Nanobody variants against a Streptomyces carrier domain: an account of the interface

Target, a carrier domain-containing protein from Streptomyces: MTPPQSLDDDAGDIMATQLAQAWHMTFGTPPDESSNFYEAGGQSIDAARMASAAAQSLPQVEDLDAHLMTSLLNEERWADVVRSGREFIAQSPRDPDLGTAG
Starting binder, a nanobody of 119 residues: QVQLQESGGGLVQAGGSLRLSCAASGIIDGIQITAWYRQTPGKQRERIAIILTPDLIEYVDSVKGRFTISRDDAKNTMYLQMNSLIPEDTAVYYCNLRIIPRRVSNTFWGRGTQVTVSS

Structures and binding outcomes alike were predicted by a computational model; nothing here was measured in an assay. Residues were numbered sequentially along each chain.

The site on the target was formed mainly by two helical stretches. One carried S44, I45, A48, R49 and S52; the other ran from D65 through A66, M69, T70 and L73 to N74. Loop residues E62, D63 and P93 lay at the edge. The surface was thus a greasy patch of alanine, isoleucine, methionine and leucine side chains, bordered by the acidic residues E62, D63 and D65.

In the starting model, binder I33 (CDR1) and L52 (CDR2) covered A66 and M69 of the target, and L52 also touched D65. I31 (CDR1) lay against S44, L56 (CDR2) against A48, and I100 (CDR3) against T70 and L73. From the framework, R47 formed salt bridges with D63 and D65, and Y37 hydrogen-bonded to D63. E58 (CDR2) hydrogen-bonded to S52 but sat near D65, which has the same charge. Each variant below was built on the best design up to that point, called the baseline.

Variant 1. With R103→G on the binder, predicted binding went up against the baseline. The residue sits in CDR3, and neither the arginine nor the glycine held a lasting contact with the target. The replacement removed a long, positively charged side chain that had no modelled partner, but the contacts do not explain the gain. G103 was carried forward into the baseline.

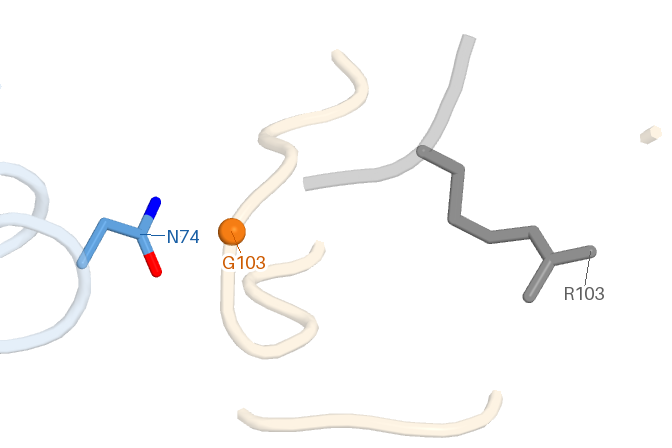
Close-up of R103→G near target residue N74, with the old side chain in gray, the new one in orange and the target in blue. Each close-up shows one of several predicted models, with close polar atoms joined by dashes; a bond that most other predictions lack is treated as absent in the text.

Variant 2. The entry I31→K + L56→E had a strongly unfavorable effect on predicted binding. In the baseline, I31 (CDR1) rested against S44 and L56 (CDR2) against A48. The model found no dependable placement for the variant, so its contacts cannot be compared. Both replacements put a charge where an oily side chain had been, a probable handicap, though their shares cannot be separated. The baseline stood.

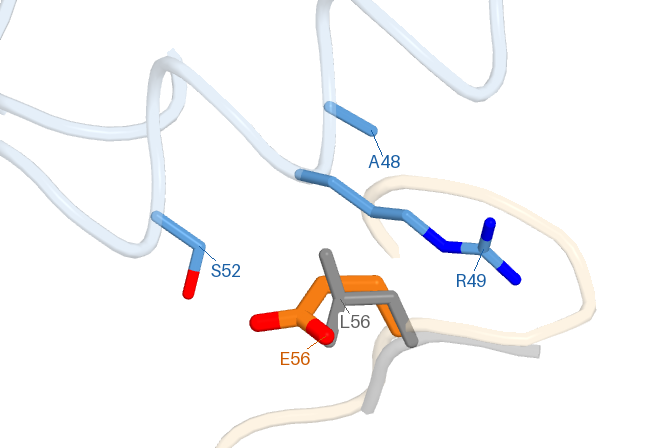
Close-up of L56→E, with target residues A48, R49 and S52.

Variant 3. The next pair was I33→T + I50→A, and it was predicted to hurt binding to the target badly. I33 (CDR1) had covered A66 and M69, while I50 (CDR2) had only grazed D65 and A66. Again no reliable pose emerged. Both replacements trimmed hydrophobic bulk, which may have weakened the hold on this greasy patch, but the pair does not show which loss mattered more. The baseline was kept.

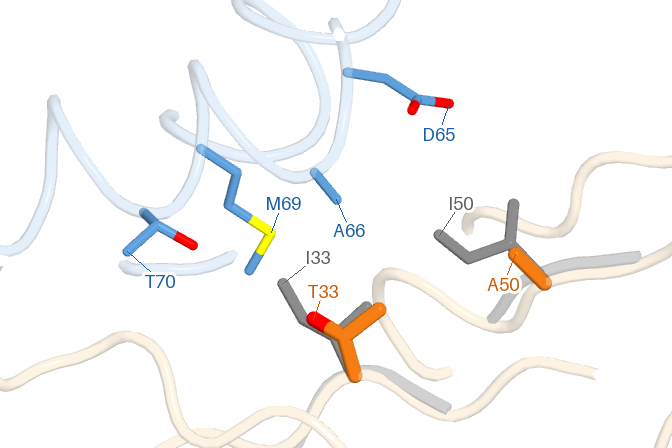
Close-up of I33→T + I50→A, with target residues D65, A66, M69 and T70.

Variant 4. What R98→Q did, basically, was leave predicted binding about as it was. In CDR3, the R98 side chain had hydrogen-bonded to the backbone of A66 and lain against that residue. Q98 kept only marginal contact with A66 and T70. The arginine's contacts here were therefore probably not decisive. The replacement was not carried forward.

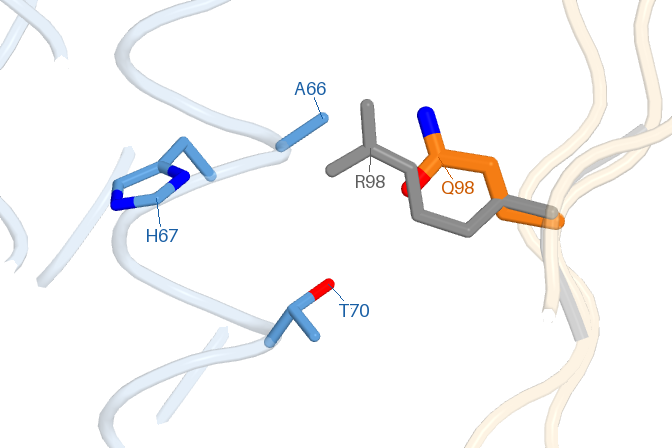
Close-up of R98→Q, with target residues A66, H67 and T70.

Variant 5. Against the baseline, T53→V + L56→I likely won on binding, according to the model. Both positions lie in CDR2. T53 had touched I45, and V53 touched I45 and A48; L56 had touched A48, and I56 reached both A48 and R49. Exchanging a polar threonine for a hydrophobic valine plausibly suited the oily surface, but the pair was not tested apart. Both replacements joined the baseline.

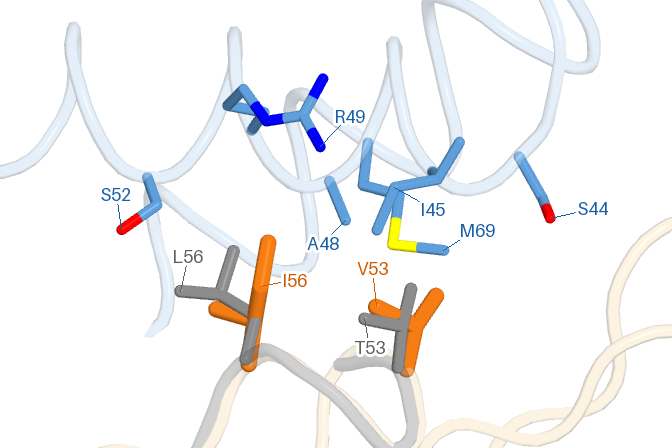
Close-up of T53→V + L56→I, with target residues S44, I45, A48, R49, S52 and M69.

Variant 6. With P101→N on the binder, predicted binding stayed about flat against the baseline. Both P101 and N101, in CDR3, met N74 only in passing. The neighboring G103 gained a hydrogen bond from its backbone to N74, yet this brought no clear predicted benefit. The baseline kept P101.

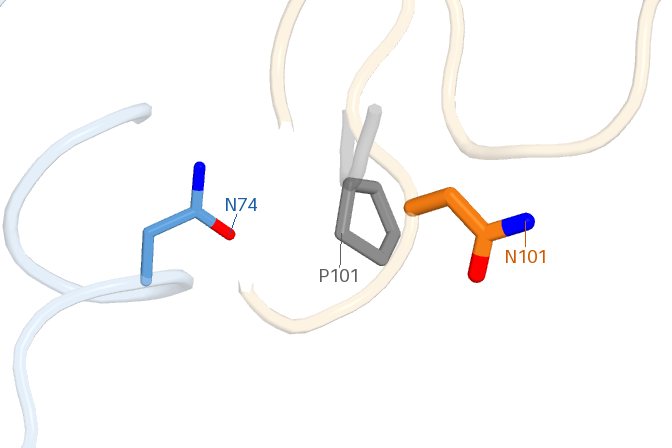
Close-up of P101→N, with target residue N74.

Variant 7. The entry D55→E + E58→K had a favorable effect on predicted binding. In CDR2, D55 had only brushed I45, whereas the longer E55 lay against it. E58 had hydrogen-bonded to S52; K58 kept that bond and added a salt bridge with D65. V53 also gained contact with S44. Removing a negative charge from beside D65 probably helped, although D55→E may have contributed. Both replacements entered the baseline.

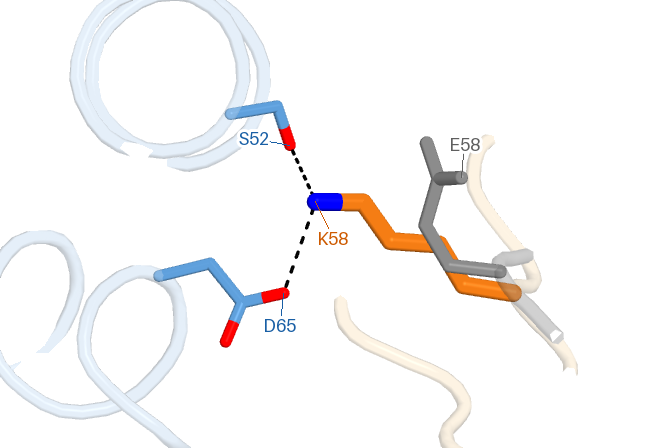
Close-up of E58→K, with target residues S52 and D65.

Variant 8. The next pair was L52→Y + V104→Q, and it was predicted to hurt binding to the target severely. L52 (CDR2) had touched A48, D65, A66 and M69. Y52 gained a hydrogen bond to D65 but lost A66. V104 (CDR3) had barely met N74, and Q104 held nothing steady. Elsewhere, R47 lost its packing against E62, and K58 its salt bridge with D65. The larger, more polar tyrosine may have fitted this spot poorly, but V104→Q was not isolated. The baseline was unchanged.

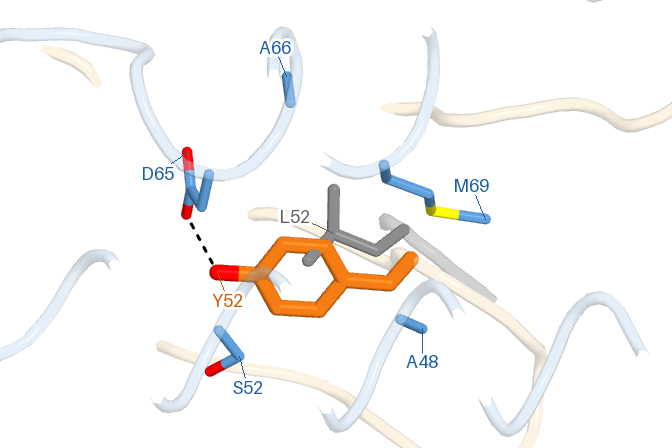
Close-up of L52→Y, with target residues A48, S52, D65, A66 and M69.

Variant 9. What K58→I + R98→Y did, basically, was reduce predicted binding. I58 gave up the hydrogen bond to S52 and the salt bridge with D65, keeping only slight contact with either. R98 had by now paired with D63 and lain against A66; Y98 lay against T70 instead. Two positive charges were lost beside an acidic rim, which may have counted together, but neither loss can be blamed alone. The baseline was retained.

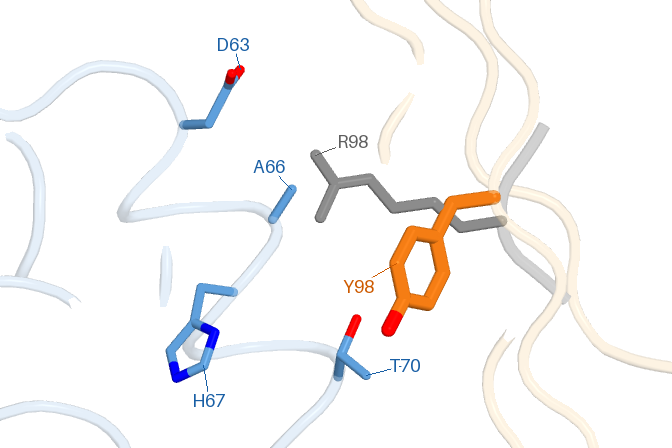
Close-up of R98→Y, with target residues D63, A66, H67 and T70.

Variant 10. Against the baseline, I33→T likely lost on predicted binding. Here the CDR1 replacement stood alone. Both I33 and T33 lay against M69, but V53 lost its contact with I45. Threonine is smaller and more polar than isoleucine, so it probably made a weaker partner for methionine. I33 stayed in the baseline.

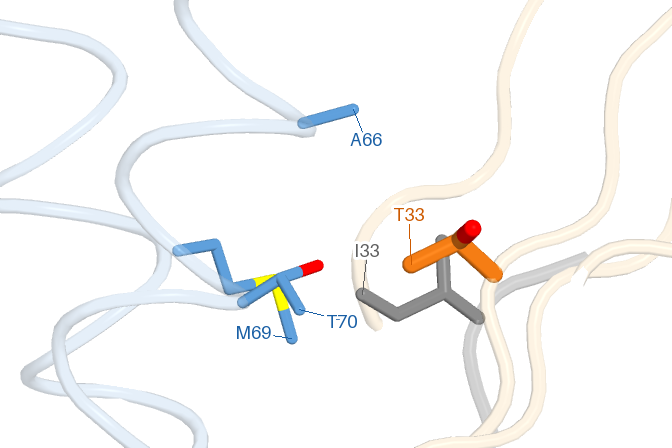
Close-up of I33→T, with target residues A66, M69 and T70.

Variant 11. With K58→L on the binder, predicted binding was about flat against the baseline. K58 had hydrogen-bonded to S52 and formed a salt bridge with D65; L58 merely grazed both. The polar contacts of the lysine were therefore probably not essential. This fits the view that the earlier gain owed more to removing the glutamate's charge than to adding a salt bridge. K58 remained in the baseline.

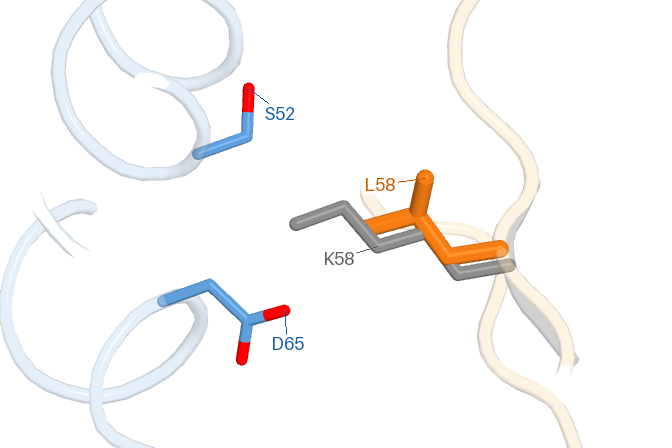
Close-up of K58→L, with target residues S52 and D65.

Variant 12. The entry L52→Q + S105→A had an unfavorable effect on predicted binding. Q52 kept A48 and M69 and gained a hydrogen bond to S52, but lost D65 and A66. S105 (CDR3) had made slight contact with T70 and N74, and A105 made none that lasted. R98 also lost its salt bridge with D63. A polar side chain probably suited the oily pocket around L52 less well, though the pair leaves some doubt. The baseline stood.

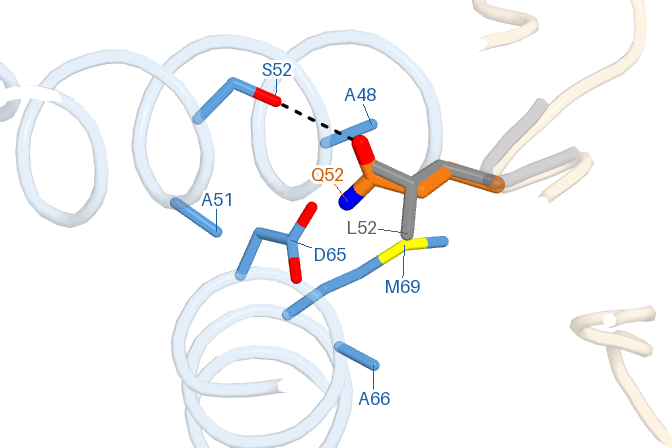
Close-up of L52→Q, with target residues A48, A51, S52, D65, A66 and M69.

Variant 13. The next pair was K58→T + S105→N, and it was not predicted to change binding to the target much. T58 lost both the hydrogen bond to S52 and the salt bridge with D65, while N105 lost the faint contacts of S105 with T70 and N74. As with K58→L, an uncharged residue at position 58 seemed to be tolerated. Neither replacement was carried forward.

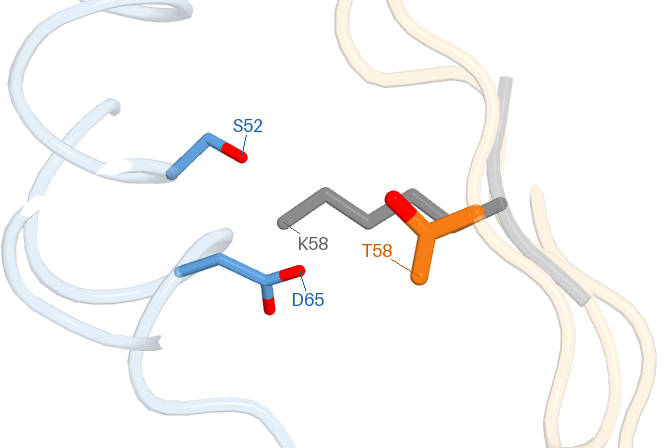
Close-up of K58→T, with target residues S52 and D65.

Variant 14. What I56→L + R98→I did, basically, was leave predicted binding roughly as it was. L56 kept A48 but lost R49. I98 gave up the salt bridge with D63 and only skimmed A66 and T70, and R47 no longer lay against E62. Position 56 stayed hydrophobic, which may be why the lost contacts cost little. The baseline was kept.

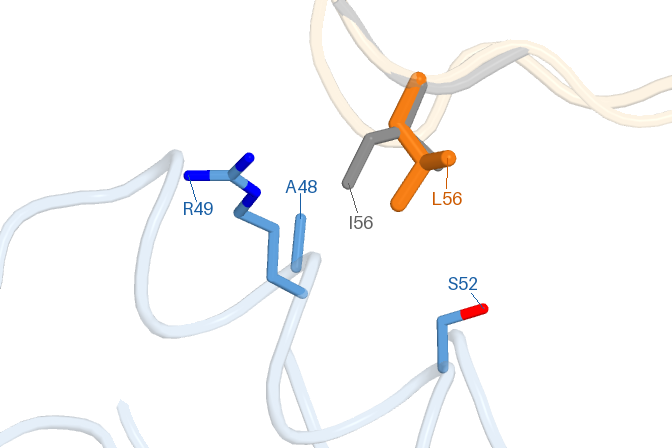
Close-up of I56→L, with target residues A48, R49 and S52.

Variant 15. Against the baseline, R98→P + G103→P likely lost on predicted binding. P98 still lay against A66 but could not keep the salt bridge with D63. G103 had lightly met N74, and P103 held no steady contact; V53 also lost I45. Proline is rigid, and two of them may have constrained CDR3 unfavorably, though their effects were not separated. The baseline was unchanged.

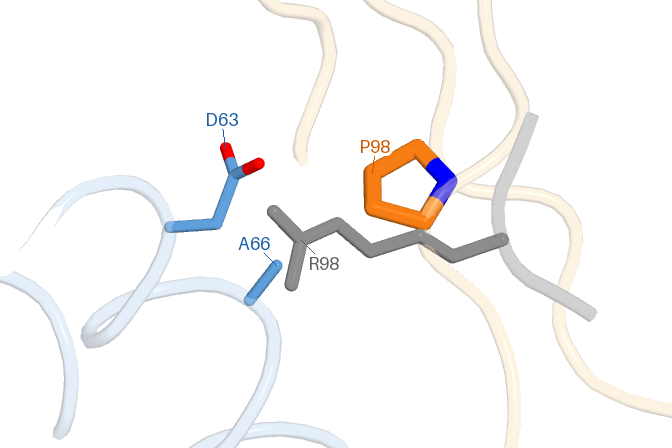
Close-up of R98→P, with target residues D63 and A66.

Variant 16. With I50→V + L52→I on the binder, predicted binding went sharply down against the baseline. V50 exchanged a slight contact with A66 for one with D65. I52 kept A48 and D65 but lost A66 and M69. R98 gained a hydrogen bond to T70 but lost its salt bridge with D63, and V53 lost S44 and I45. Even hydrophobic substitutes seemed unsuitable here, perhaps because their shapes differed, but the pair leaves the cause shared. The baseline was retained.

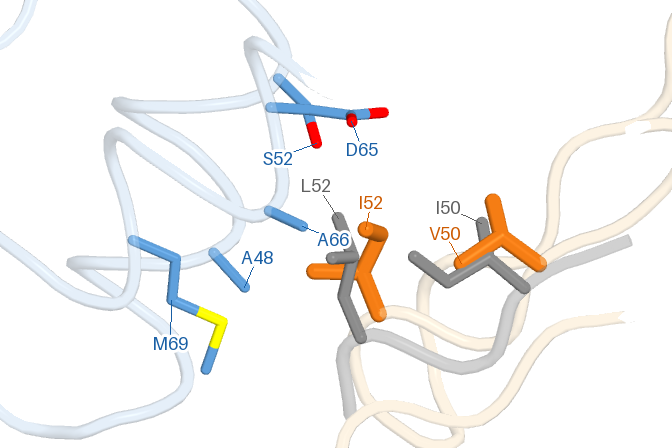
Close-up of I50→V + L52→I, with target residues A48, S52, D65, A66 and M69.

Variant 17. The entry P101→L had a neutral effect on predicted binding. P101 had barely met N74, and L101 held no lasting contact with the target. With so little contact to lose, a small effect is unsurprising. P101 stayed in the baseline.

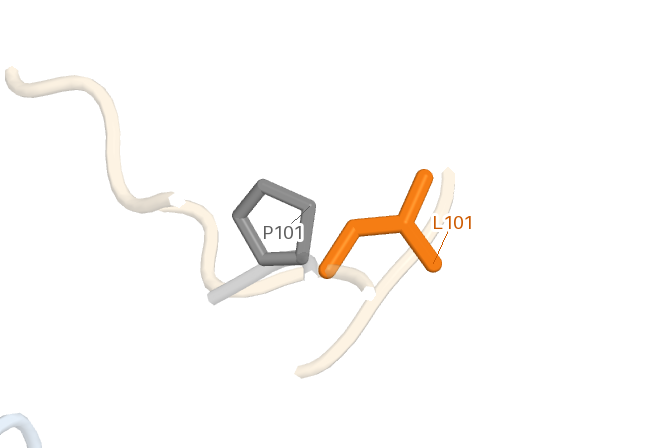
Close-up of P101→L, with no target residue near enough to be drawn.

Variant 18. The next pair was E55→M + I56→K, and it was predicted to hurt binding to the target greatly. E55 had lain against I45, and I56 against A48 and R49. The model gave no trustworthy pose for the variant. Placing a positive charge at position 56, close to R49, was probably unhelpful, but E55→M may have contributed. The baseline stood.

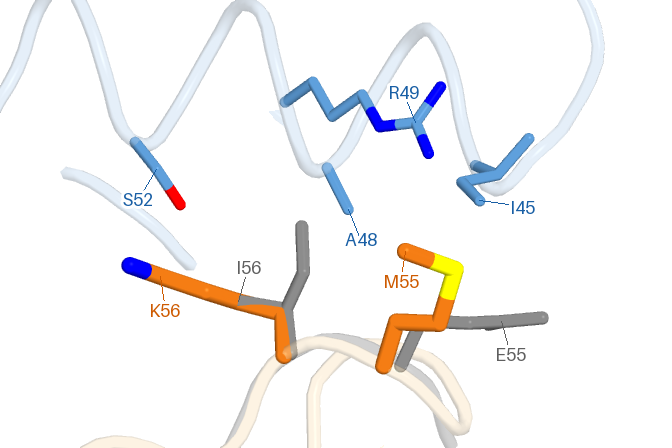
Close-up of E55→M + I56→K, with target residues I45, A48, R49 and S52.

Variant 19. What I56→V + I100→V did, basically, was leave predicted binding much as it was. V56 kept A48 but lost R49, while V100 (CDR3) still lay against T70 and L73, as I100 had. Both positions stayed hydrophobic, which probably explains the small effect. Neither replacement was adopted.

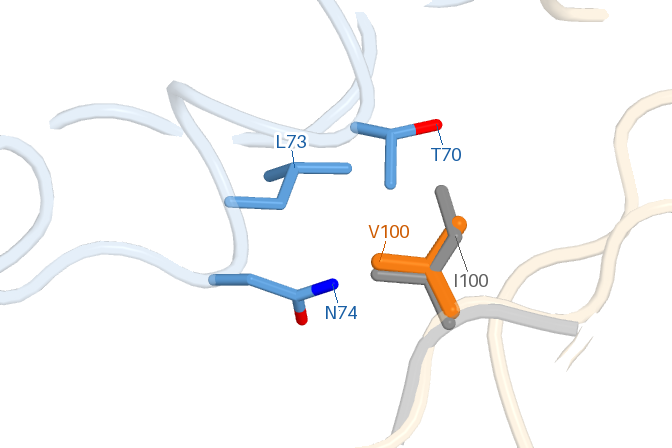
Close-up of I100→V, with target residues T70, L73 and N74.

The overall best design was therefore the baseline set by variant 7, carrying R103→G, T53→V, L56→I, D55→E and E58→K. Its predicted binding was far better than that of the starting binder, and its interface was modelled with confidence.

Final binder: QVQLQESGGGLVQAGGSLRLSCAASGIIDGIQITAWYRQTPGKQRERIAIILVPEIIKYVDSVKGRFTISRDDAKNTMYLQMNSLIPEDTAVYYCNLRIIPRGVSNTFWGRGTQVTVSS

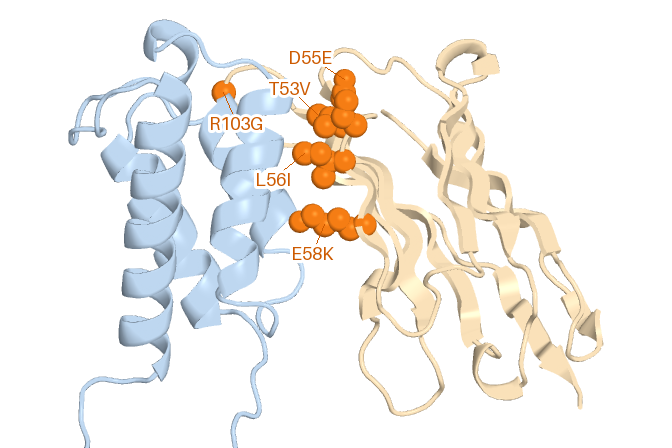
The whole final complex, with the target in pale blue, the binder in pale orange and the side chains changed from the start as orange spheres.

What this target wants from a binder, as far as the predictions show, is a hydrophobic core with suitable charges at its rim. Position 33 favored isoleucine against M69, since threonine alone lowered predicted binding. Position 52 favored leucine over A48, A66 and M69; tyrosine, glutamine and isoleucine all did worse, although each came with a second replacement. Position 56 accepted isoleucine, leucine or valine near A48, whereas pairs that placed glutamate or lysine there fell sharply. Position 100 accepted isoleucine or valine against T70 and L73.

At the rim, R47 and Y37 met the acidic residues E62, D63 and D65 in the final model, but neither was varied, so their importance is inferred from contacts alone. At position 58, the predictions favor avoiding a negative charge beside D65. Lysine served well, but leucine alone and threonine in a pair were about as good, so the salt bridge seems optional. R98 could also be replaced by glutamine alone, or by isoleucine in a pair, at little predicted cost; the pairs containing tyrosine or proline there did worse. V53 and E55 came in with favorable pairs, and their separate shares remain unknown.

Position 101 appeared tolerant, and glycine was favored over arginine at 103 for reasons the contacts do not reveal. Overall, the predictions favor keeping the oily residues at 33, 52 and 56, keeping charge out of that core, and not counting on any added polar contact to make up for lost hydrophobic cover.